# Reading a minibinder interface, swap by swap

The target is the UPF0301 protein DCM54_15070 from Gammaproteobacteria, or possibly one domain of it: MAVSPKQHAQLLIVEEDSFGGKFLIALPSLQGDFFQHTITLVIDHSDSGAFGLVINKTADLNLSDLVSTDFNLPPAQLPVLLGGPVEQDHLYFLHSTEKSYTDSYCINGDVTLTTSAELLDDLSREQAPENMMALMGYAGWAAGQLESEVSRDAWLIAPFEKDVLFSTPLAERPVIAARNMGVDLNLIIGDTRQH

The starting design is an 89-residue helical minibinder: SREKLIFKLFLIMQMYLARYSQTDDEEEKERIIEEAAEAFAEFVKKNGLDVEGAYSRVLEILRSVMGEGSEELLDVMDEIREKLEEKLQ

Here is the predicted structure of the unmutated complex.
């Protein structure tokens, strides 16, 4: 398909999931914002808005602090991330795709989003997915908002890489995701890496 | 797939429910319900989904995210359902 730059931009707006499955890396224009220094996985993006999960902020809680003692989870075994500023009492799981549950949404061949308590049953029996994380809250964008923020250079859009999600320490995730696309984030942000 | 589409619809509704919960302005709440119903109707028409089945599945997913479930959010979904029939005309 041959399209002009203007028509290409319009196709992205009309096509659902334009930024879905990709990472958003916060750039300096997000001053004084929850998202400063963050990386977010976009779960879904459409002309109605976007839904994402921040993957590098801790909630300073363990999963055992949040769920019924009926699950018999070890207290220190699974730290919880703060997935965003919206509805922080909602619990989400991102995990590797060898397991699927009633309310699982496969984002791609490497990562699945699950909201079902069935995953907690598997966790209590040491049968949880090989890679997983728990997140509270989410990031939301109104219709057109994410596109506007990208056009104003608020976000660096990076391709999904499962090792960023499952094999990279929290603090390194933004830098590694940018590096995988050939970008040195420390040079662009010029942030607090003082000598 | 139909299940992928249902989950996308849930995410869209989740954003409207979040906006509803963050305001005390009754006029804004009513506007949000209207907008949510319109978005739901457009999505099901565009993708050929059965309205009743899609609504039921979205509610199931919402309940799983909340655990015990918030009756307030379920009541908001009922209001959206009522407006939805108007938008499908």
């Amino acid at each position: 398909m041959a399209v002009s730059p203007k028509q290409h931009a319009q196709l992205l707006i009309v096509e659902e999931d334009s930024f879905g499955g990709k990472f958003l890396i916060a750039l300096p224009s997000l001053q004084g914002d929850f998202f400063q220094h963050t990386i977010t996985l976009v779960i879904d993006h459409s002309d109605s808005g976007a839904f994402g999960l921040v993957i590098n902020k801790t909630a300073d809680l363990n999963l055992s602090d949040l769920v019924s003692t009926d699950f018999n989870l070890p207290p220190a075994q699974l730290p919880v991330l703060l997935g965003g500023p919206v509805e922080q009492d909602h619990l989400y799981f991102l995990h590797s795709t060898e397991k699927s549950y009633t309310d699982s949404y496969c984002i791609n061949g490497d990562v699945t989003l699950t909201t079902s308590a069935e995953l907690l049953d598997d966790l209590s029996r040491e049968q949880a997915p090989e890679n997983m994380m728990a997140l509270m809250g989410y990031a939301g964008w109104a219709a057109g908002q994410l596109e506007s923020e990208v056009s104003r250079d608020a976000w660096l859009i990076a391709p999904f890489e499962k090792d960023v999600l499952f094999s990279t320490p929290l603090a390194e995730r933004p830098v590694i995701a940018a590096r995988n696309m050939g970008v040195d984030l420390n040079l662009i942000i010029g942030d607090t890496r003082q000598h | 797939s139909r299940e992928k589409l249902i989950f996308k619809l849930f995410l869209i509704m989740q954003m409207y429910l979040a906006r509803y919960s963050q305001t005390d302005d009754e006029e804004e709440k009513e506007r949000i319900i209207e907008e949510a119903a319109e978005a739901f109707a457009e999505f099901v028409k565009k993708n050929g989904l059965d309205v009743e089945g899609a609504y039921s599945r979205v509610l199931e997913i919402l309940r799983s995210v909340m655990g015990e479930g918030s009756e307030e959010l379920l009541d908001v979904m009922d209001e959206i359902r009522e407006k939805l029939e108007e938008k499908l005309q």

The binder's first and third helices lie against target strands bearing Asp44, Phe51, Tyr92 and Tyr105, and loops bearing His90, Asp103 and Tyr138. Every structure and binding effect here is computed, and none is measured. Each mutant is compared with the parent, the best design so far.

## The middle and end of helix 1

Binder Gln14 hydrogen-bonds to the target's His90 and Tyr92, lies against Tyr138 and shares a backbone hydrogen bond with it. Does Q14M hurt or help binding?

Prediction: it helps greatly, and this mutant becomes the parent. Met14 gives up the bonds to His90 and Tyr92, keeps the Tyr138 contacts and reaches Phe51. A flexible, nonpolar chain probably suits these aromatic surroundings better than an amide.

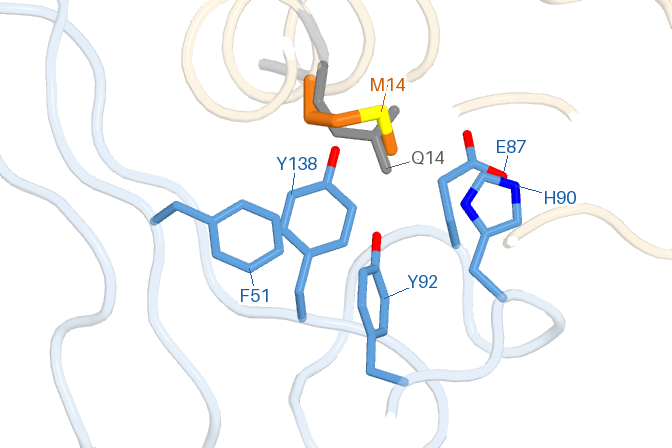
Q14M near target Phe51, His90, Tyr92 and Tyr138, with the old side chain gray, the new one orange and target residues blue. Here and below, any dashes link polar atoms that lie close in one sampled model; some don't hold up in repeat predictions, and the text doesn't count them.

Binder Met15 rests on the target's Ser48, Gly49 and Ala50. True or false: with M15K, the binder holds less well than the parent?

Prediction: true, far less well. Lys15 hydrogen-bonds to the backbone of Ser48 and Gly49, but that may not repay the cost of drawing a charge out of water.

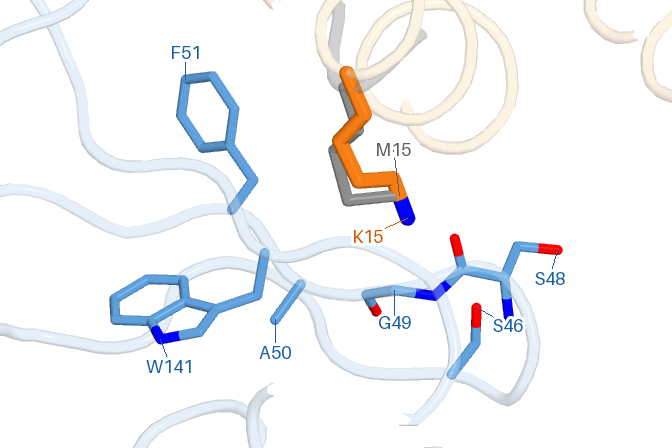
M15K beside target Ser48, Gly49 and Ala50.

Binder Gln22 only grazes the target's Val86. Is the Q22Y mutant better, worse or tied?

Prediction: worse. Tyr22 leans on Val86 and hydrogen-bonds to the backbone of target Pro85, gains that leave the decline unexplained.

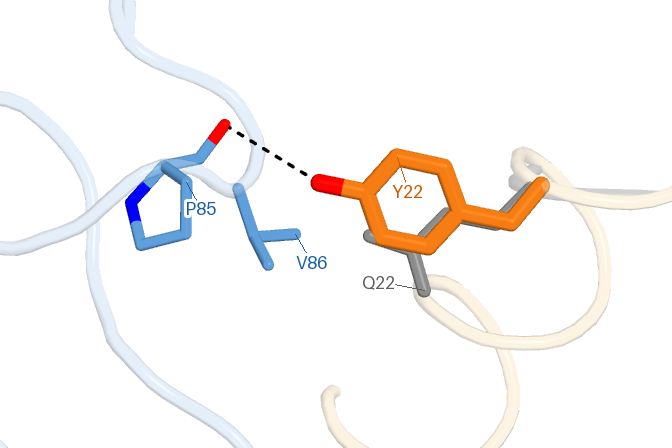
Q22Y beside target Pro85 and Val86.

## Around the edges of the site

Binder Lys4 lies along the target's Tyr105 and hydrogen-bonds to the Cys106 backbone, while binder Glu42, on helix 2, has no lasting target contact. Does K4R with E42K improve recognition?

Prediction: no, recognition is about the same, so the parent stays. Arg4 repeats the lysine's contacts, and Lys42 forms a salt bridge with target Asp47. Exposed salt bridges often add little, which may apply here.

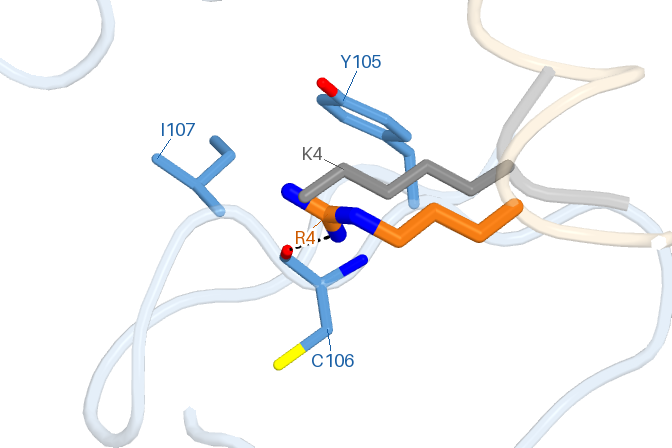
K4R beside target Tyr105, Cys106 and Ile107.

Binder Leu62, on helix 3, brushes the target's His90. Is a colleague justified in thinking that L62I binds more poorly?

Prediction: yes, it binds more poorly. Ile62 has no steady target contact, and binder Ser64 no longer nestles against target Thr115. Isoleucine branches close to the backbone, which may disturb how this helix sits.

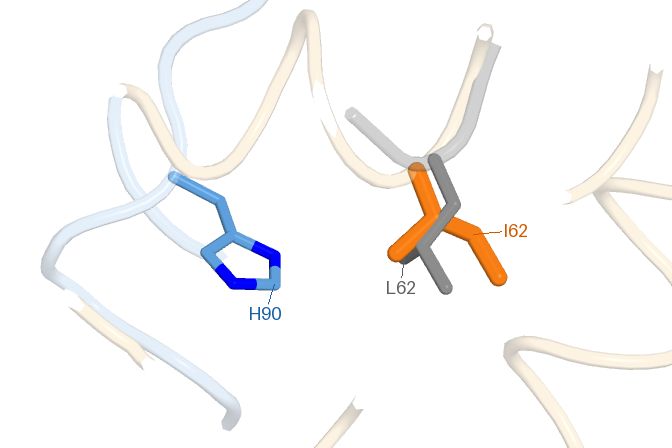
L62I near target His90.

## The faces of helices 1 and 3

Binder Lys8 forms a salt bridge with the target's Asp44, and binder Leu11 sits against Phe51 and Tyr105. Would K8E with L11I give a firmer hold?

Prediction: no, a far weaker one, with no reliable bound arrangement. Glu8 would face a like charge, and Ile11 might fit its aromatic neighbors poorly. Either or both could be responsible.

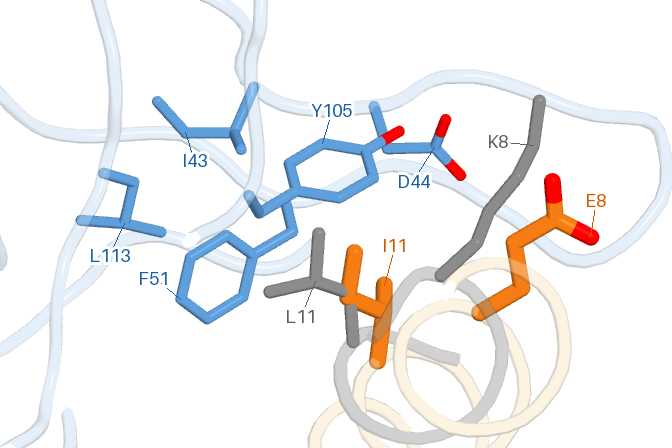
K8E and L11I near target Asp44, Phe51 and Tyr105.

Binder Tyr16 skims the target's Ser48, and binder Glu68, in a loop, has no settled target contact. Does Y16L with E68R hurt or help?

Prediction: it hurts badly. Neither new residue engages the target consistently, so the contacts do not account for so large a loss.

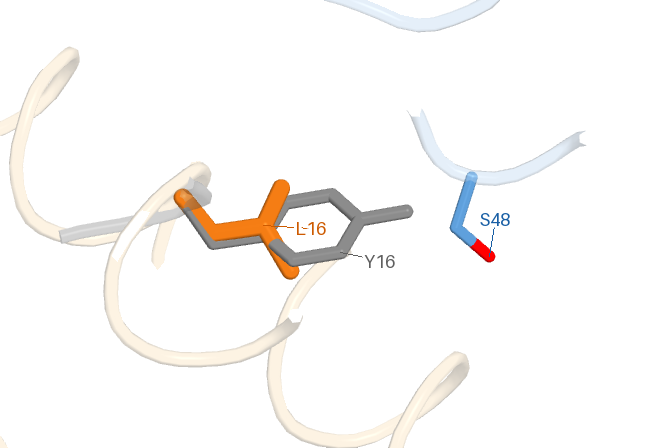
Y16L near target Ser48.

Binder Val65 sits among the target's His90, Tyr92 and Thr115, its backbone hydrogen-bonded to that of Leu91. Binder Glu82, on helix 4, makes no regular target contact. True or false: V65L with E82D weakens binding?

Prediction: true, by a wide margin. Leu65 loses Tyr92, the Leu91 bond passes to binder Met66, and Asp82 still has no steady partner. The longer leucine may displace helix 3, though the swaps are not tested separately.

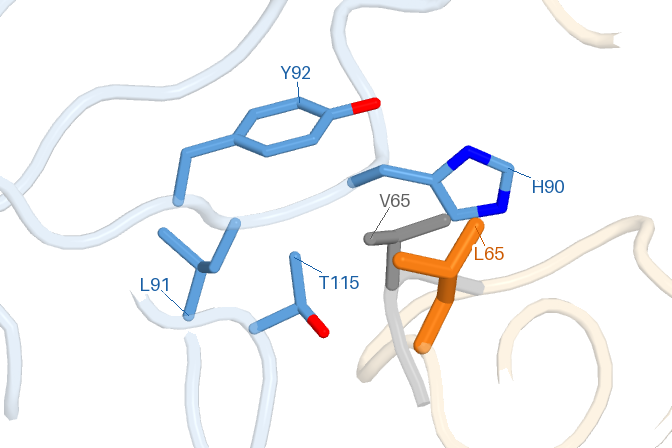
V65L among target His90, Leu91, Tyr92 and Thr115.

## Helix 1 along Tyr105

Binder Lys4 touches the target's Tyr105 and the Cys106 backbone, and binder Leu11 touches Phe51 and Tyr105. Is K4R with L11F better, worse or tied?

Prediction: better, and both swaps enter the parent. Arg4 adds a hydrogen bond to Tyr105. Phe11 keeps the leucine's partners and also reaches Ile43, Asp44 and Leu113, while binder Phe10 meets target Tyr92. The ring plausibly fills this largely nonpolar patch more fully, but neither swap is tested alone.

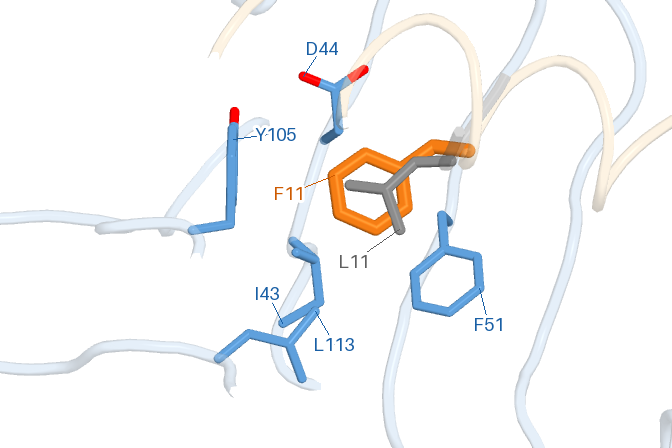
L11F among target Ile43, Asp44, Phe51, Tyr105 and Leu113.

Binder Arg4 now lies on the target's Tyr105, hydrogen-bonding to it and to the Cys106 backbone. Does R4F improve recognition?

Prediction: no, recognition worsens sharply, and no dependable pose emerges. A rigid, nonpolar ring may be hard to accommodate where a flexible, polar chain fits.

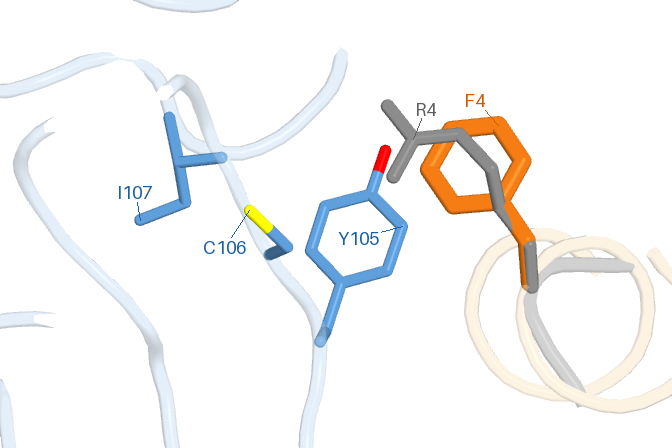
R4F, laid onto the parent's pose, beside target Tyr105, Cys106 and Ile107.

## Contacts with Thr115 and Ala142

Binder Ser64 hydrogen-bonds to the target's Thr115, and binder Val65 contacts His90, Leu91, Tyr92 and Thr115. Would you agree with a colleague who expects S64E with V65L to bind more poorly?

Prediction: your colleague is right, and the loss is large. Glu64 trades Thr115 for Ser116 and the Ala117 backbone, and comes close to the like charge of target Asp103. Leu65 loses the backbone bond to Leu91. Repulsion and crowding may both contribute.

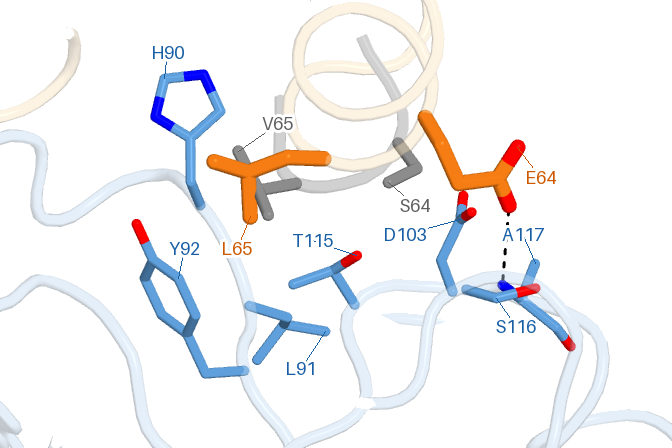
S64E and V65L near target His90, Tyr92, Asp103 and Thr115.

In the current parent, binder Met15 rests on the target's Ala142, which binder Arg19 just reaches. Would M15A with R19Q hold the target more firmly?

Prediction: yes, more firmly, and this pair is carried forward. Ala15 lightly touches Ala50 and Trp141, Gln19 settles on Ala142, and binder Ala18 gains a backbone hydrogen bond with target Tyr138. Less bulk and charge may let the helix seat better, though the credit cannot be divided.

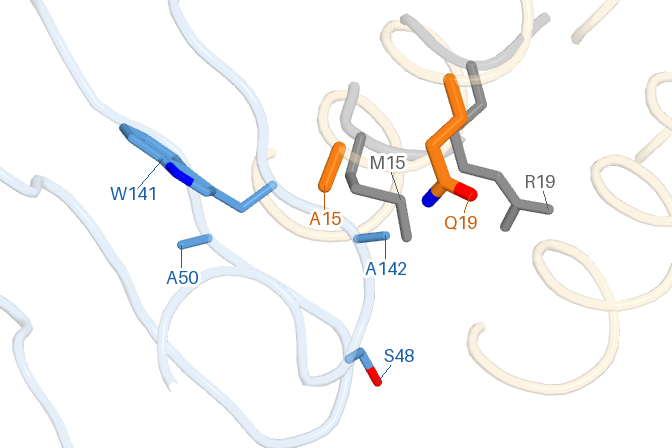
M15A and R19Q near target Ala50, Trp141 and Ala142.

## Across the aromatic surface

Binder Arg4 hydrogen-bonds to the target's Tyr105 and Cys106, while binder Lys8 pairs with Asp44 and hydrogen-bonds to Tyr105. Does R4G with K8R hurt or help?

Prediction: neither, and the parent stays. Gly4 has only faint contact with Tyr105, while Arg8 keeps the salt bridge and lies against Asp44 and Tyr105. Either Arg4's bonds are dispensable or Arg8 makes up for them.

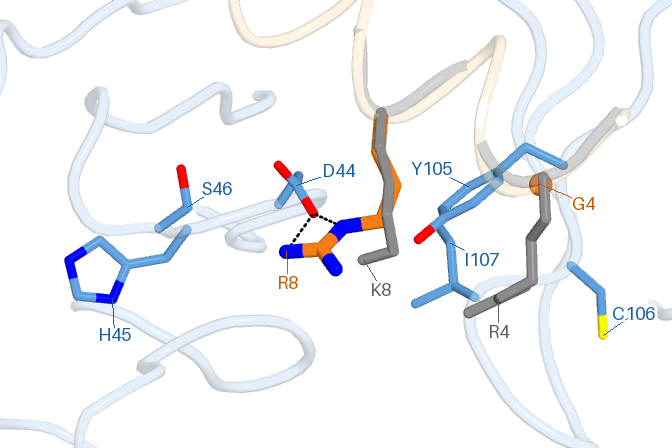
R4G and K8R near target Asp44, Tyr105 and Cys106.

Binder Phe7 covers the target's Asp103, Ser104, Tyr105 and Thr115, and binder Met14 lies against Phe51 and Tyr138. True or false: F7Y with M14F binds less well than the parent?

Prediction: true, much less well, and the bound arrangement becomes uncertain. Both swaps add bulk at close-fitting positions, so either could be crowding the interface.

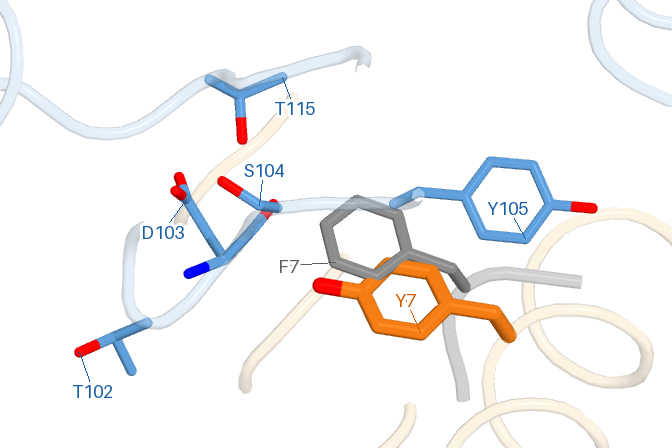
F7Y near target Asp103, Ser104, Tyr105 and Thr115.

Binder Ser64 now only skirts the target's Asp103 and Thr115, while binder Val65 retains His90, Leu91, Tyr92 and Thr115. Is S64N with V65Y better, worse or tied?

Prediction: worse. Asn64 grazes His90, and Tyr65 meets Ala117 in place of the valine's partners. Binder Phe7 and Phe10 also lose target Thr115 and Tyr92, respectively. The larger side chains may force the binder to shift.

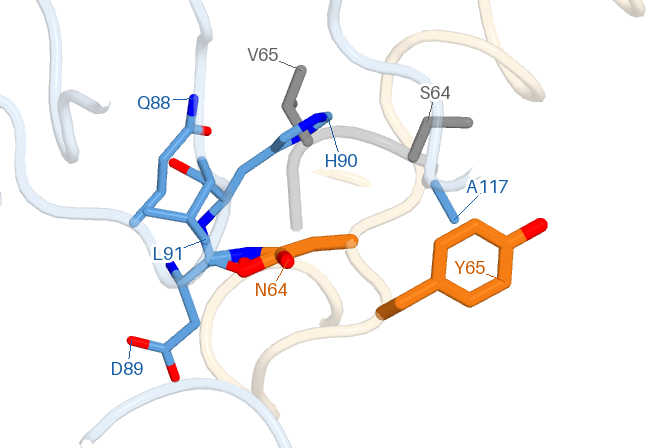
S64N and V65Y near target His90, Leu91 and Ala117, with the parent laid onto the mutant's pose.

Binder Arg4 bonds to the target's Tyr105 and Cys106, and binder Met14 contacts Phe51 and Tyr138. Does R4I with M14I improve recognition?

Prediction: no, it worsens greatly. Ile4 scarcely reaches Tyr105. Ile14 keeps the methionine's partners, but binder Phe10 loses target Tyr92, and binder Ala18 loses its bond with Tyr138. Branching near the backbone at either position may unsettle helix 1.

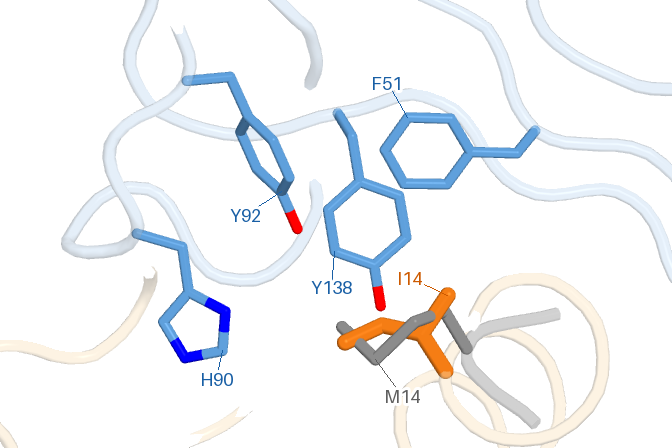
M14I among target Phe51, His90, Tyr92 and Tyr138.

## What this target wants

The best design carries K4R, L11F, Q14M, M15A and R19Q. It has a confidently modelled interface and is predicted to bind far better than the start.

Its sequence is: SRERLIFKLFFIMMAYLAQYSQTDDEEEKERIIEEAAEAFAEFVKKNGLDVEGAYSRVLEILRSVMGEGSEELLDVMDEIREKLEEKLQ

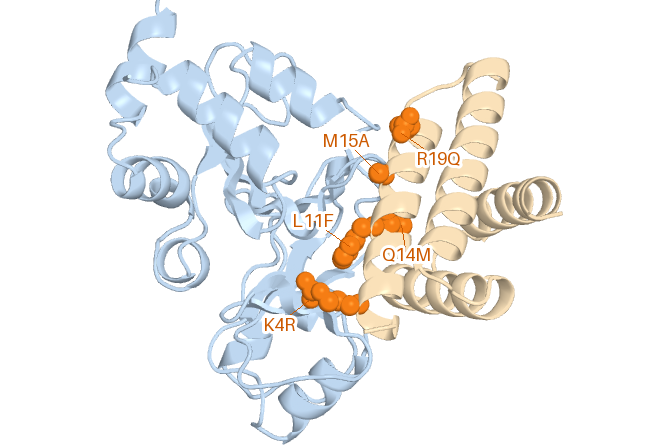
The final complex, with the target pale blue, the binder pale orange and side chains that differ from the start as orange spheres.

The predictions favor a nonpolar face on binder helix 1. Met14, against the target's Phe51 and Tyr138, is the one gain traced to a single swap. Around it, the best design places Phe7 by target Tyr105, Phe10 on Tyr92, and Phe11 over Ile43, Phe51 and Leu113. Shape seems to matter too, since mutants containing Tyr7, Ile11, Phe14 or Ile14 all fare far worse, though each carries a second swap.

At the binder's margins, the predictions favor lysine or arginine at position 8, facing target Asp44, and the small, neutral pairing of Ala15 with Gln19. Position 4 accepts lysine or arginine, and even glycine alongside Arg8. On helix 3, they favor keeping Leu62, Ser64 and the compact Val65, which sits among target His90, Tyr92 and Thr115.

The predictions argue against phenylalanine at binder position 4, lysine at 15 and tyrosine at 22. With less certainty, they also discourage larger residues at 65 and acids facing the target's Asp44 or Asp103.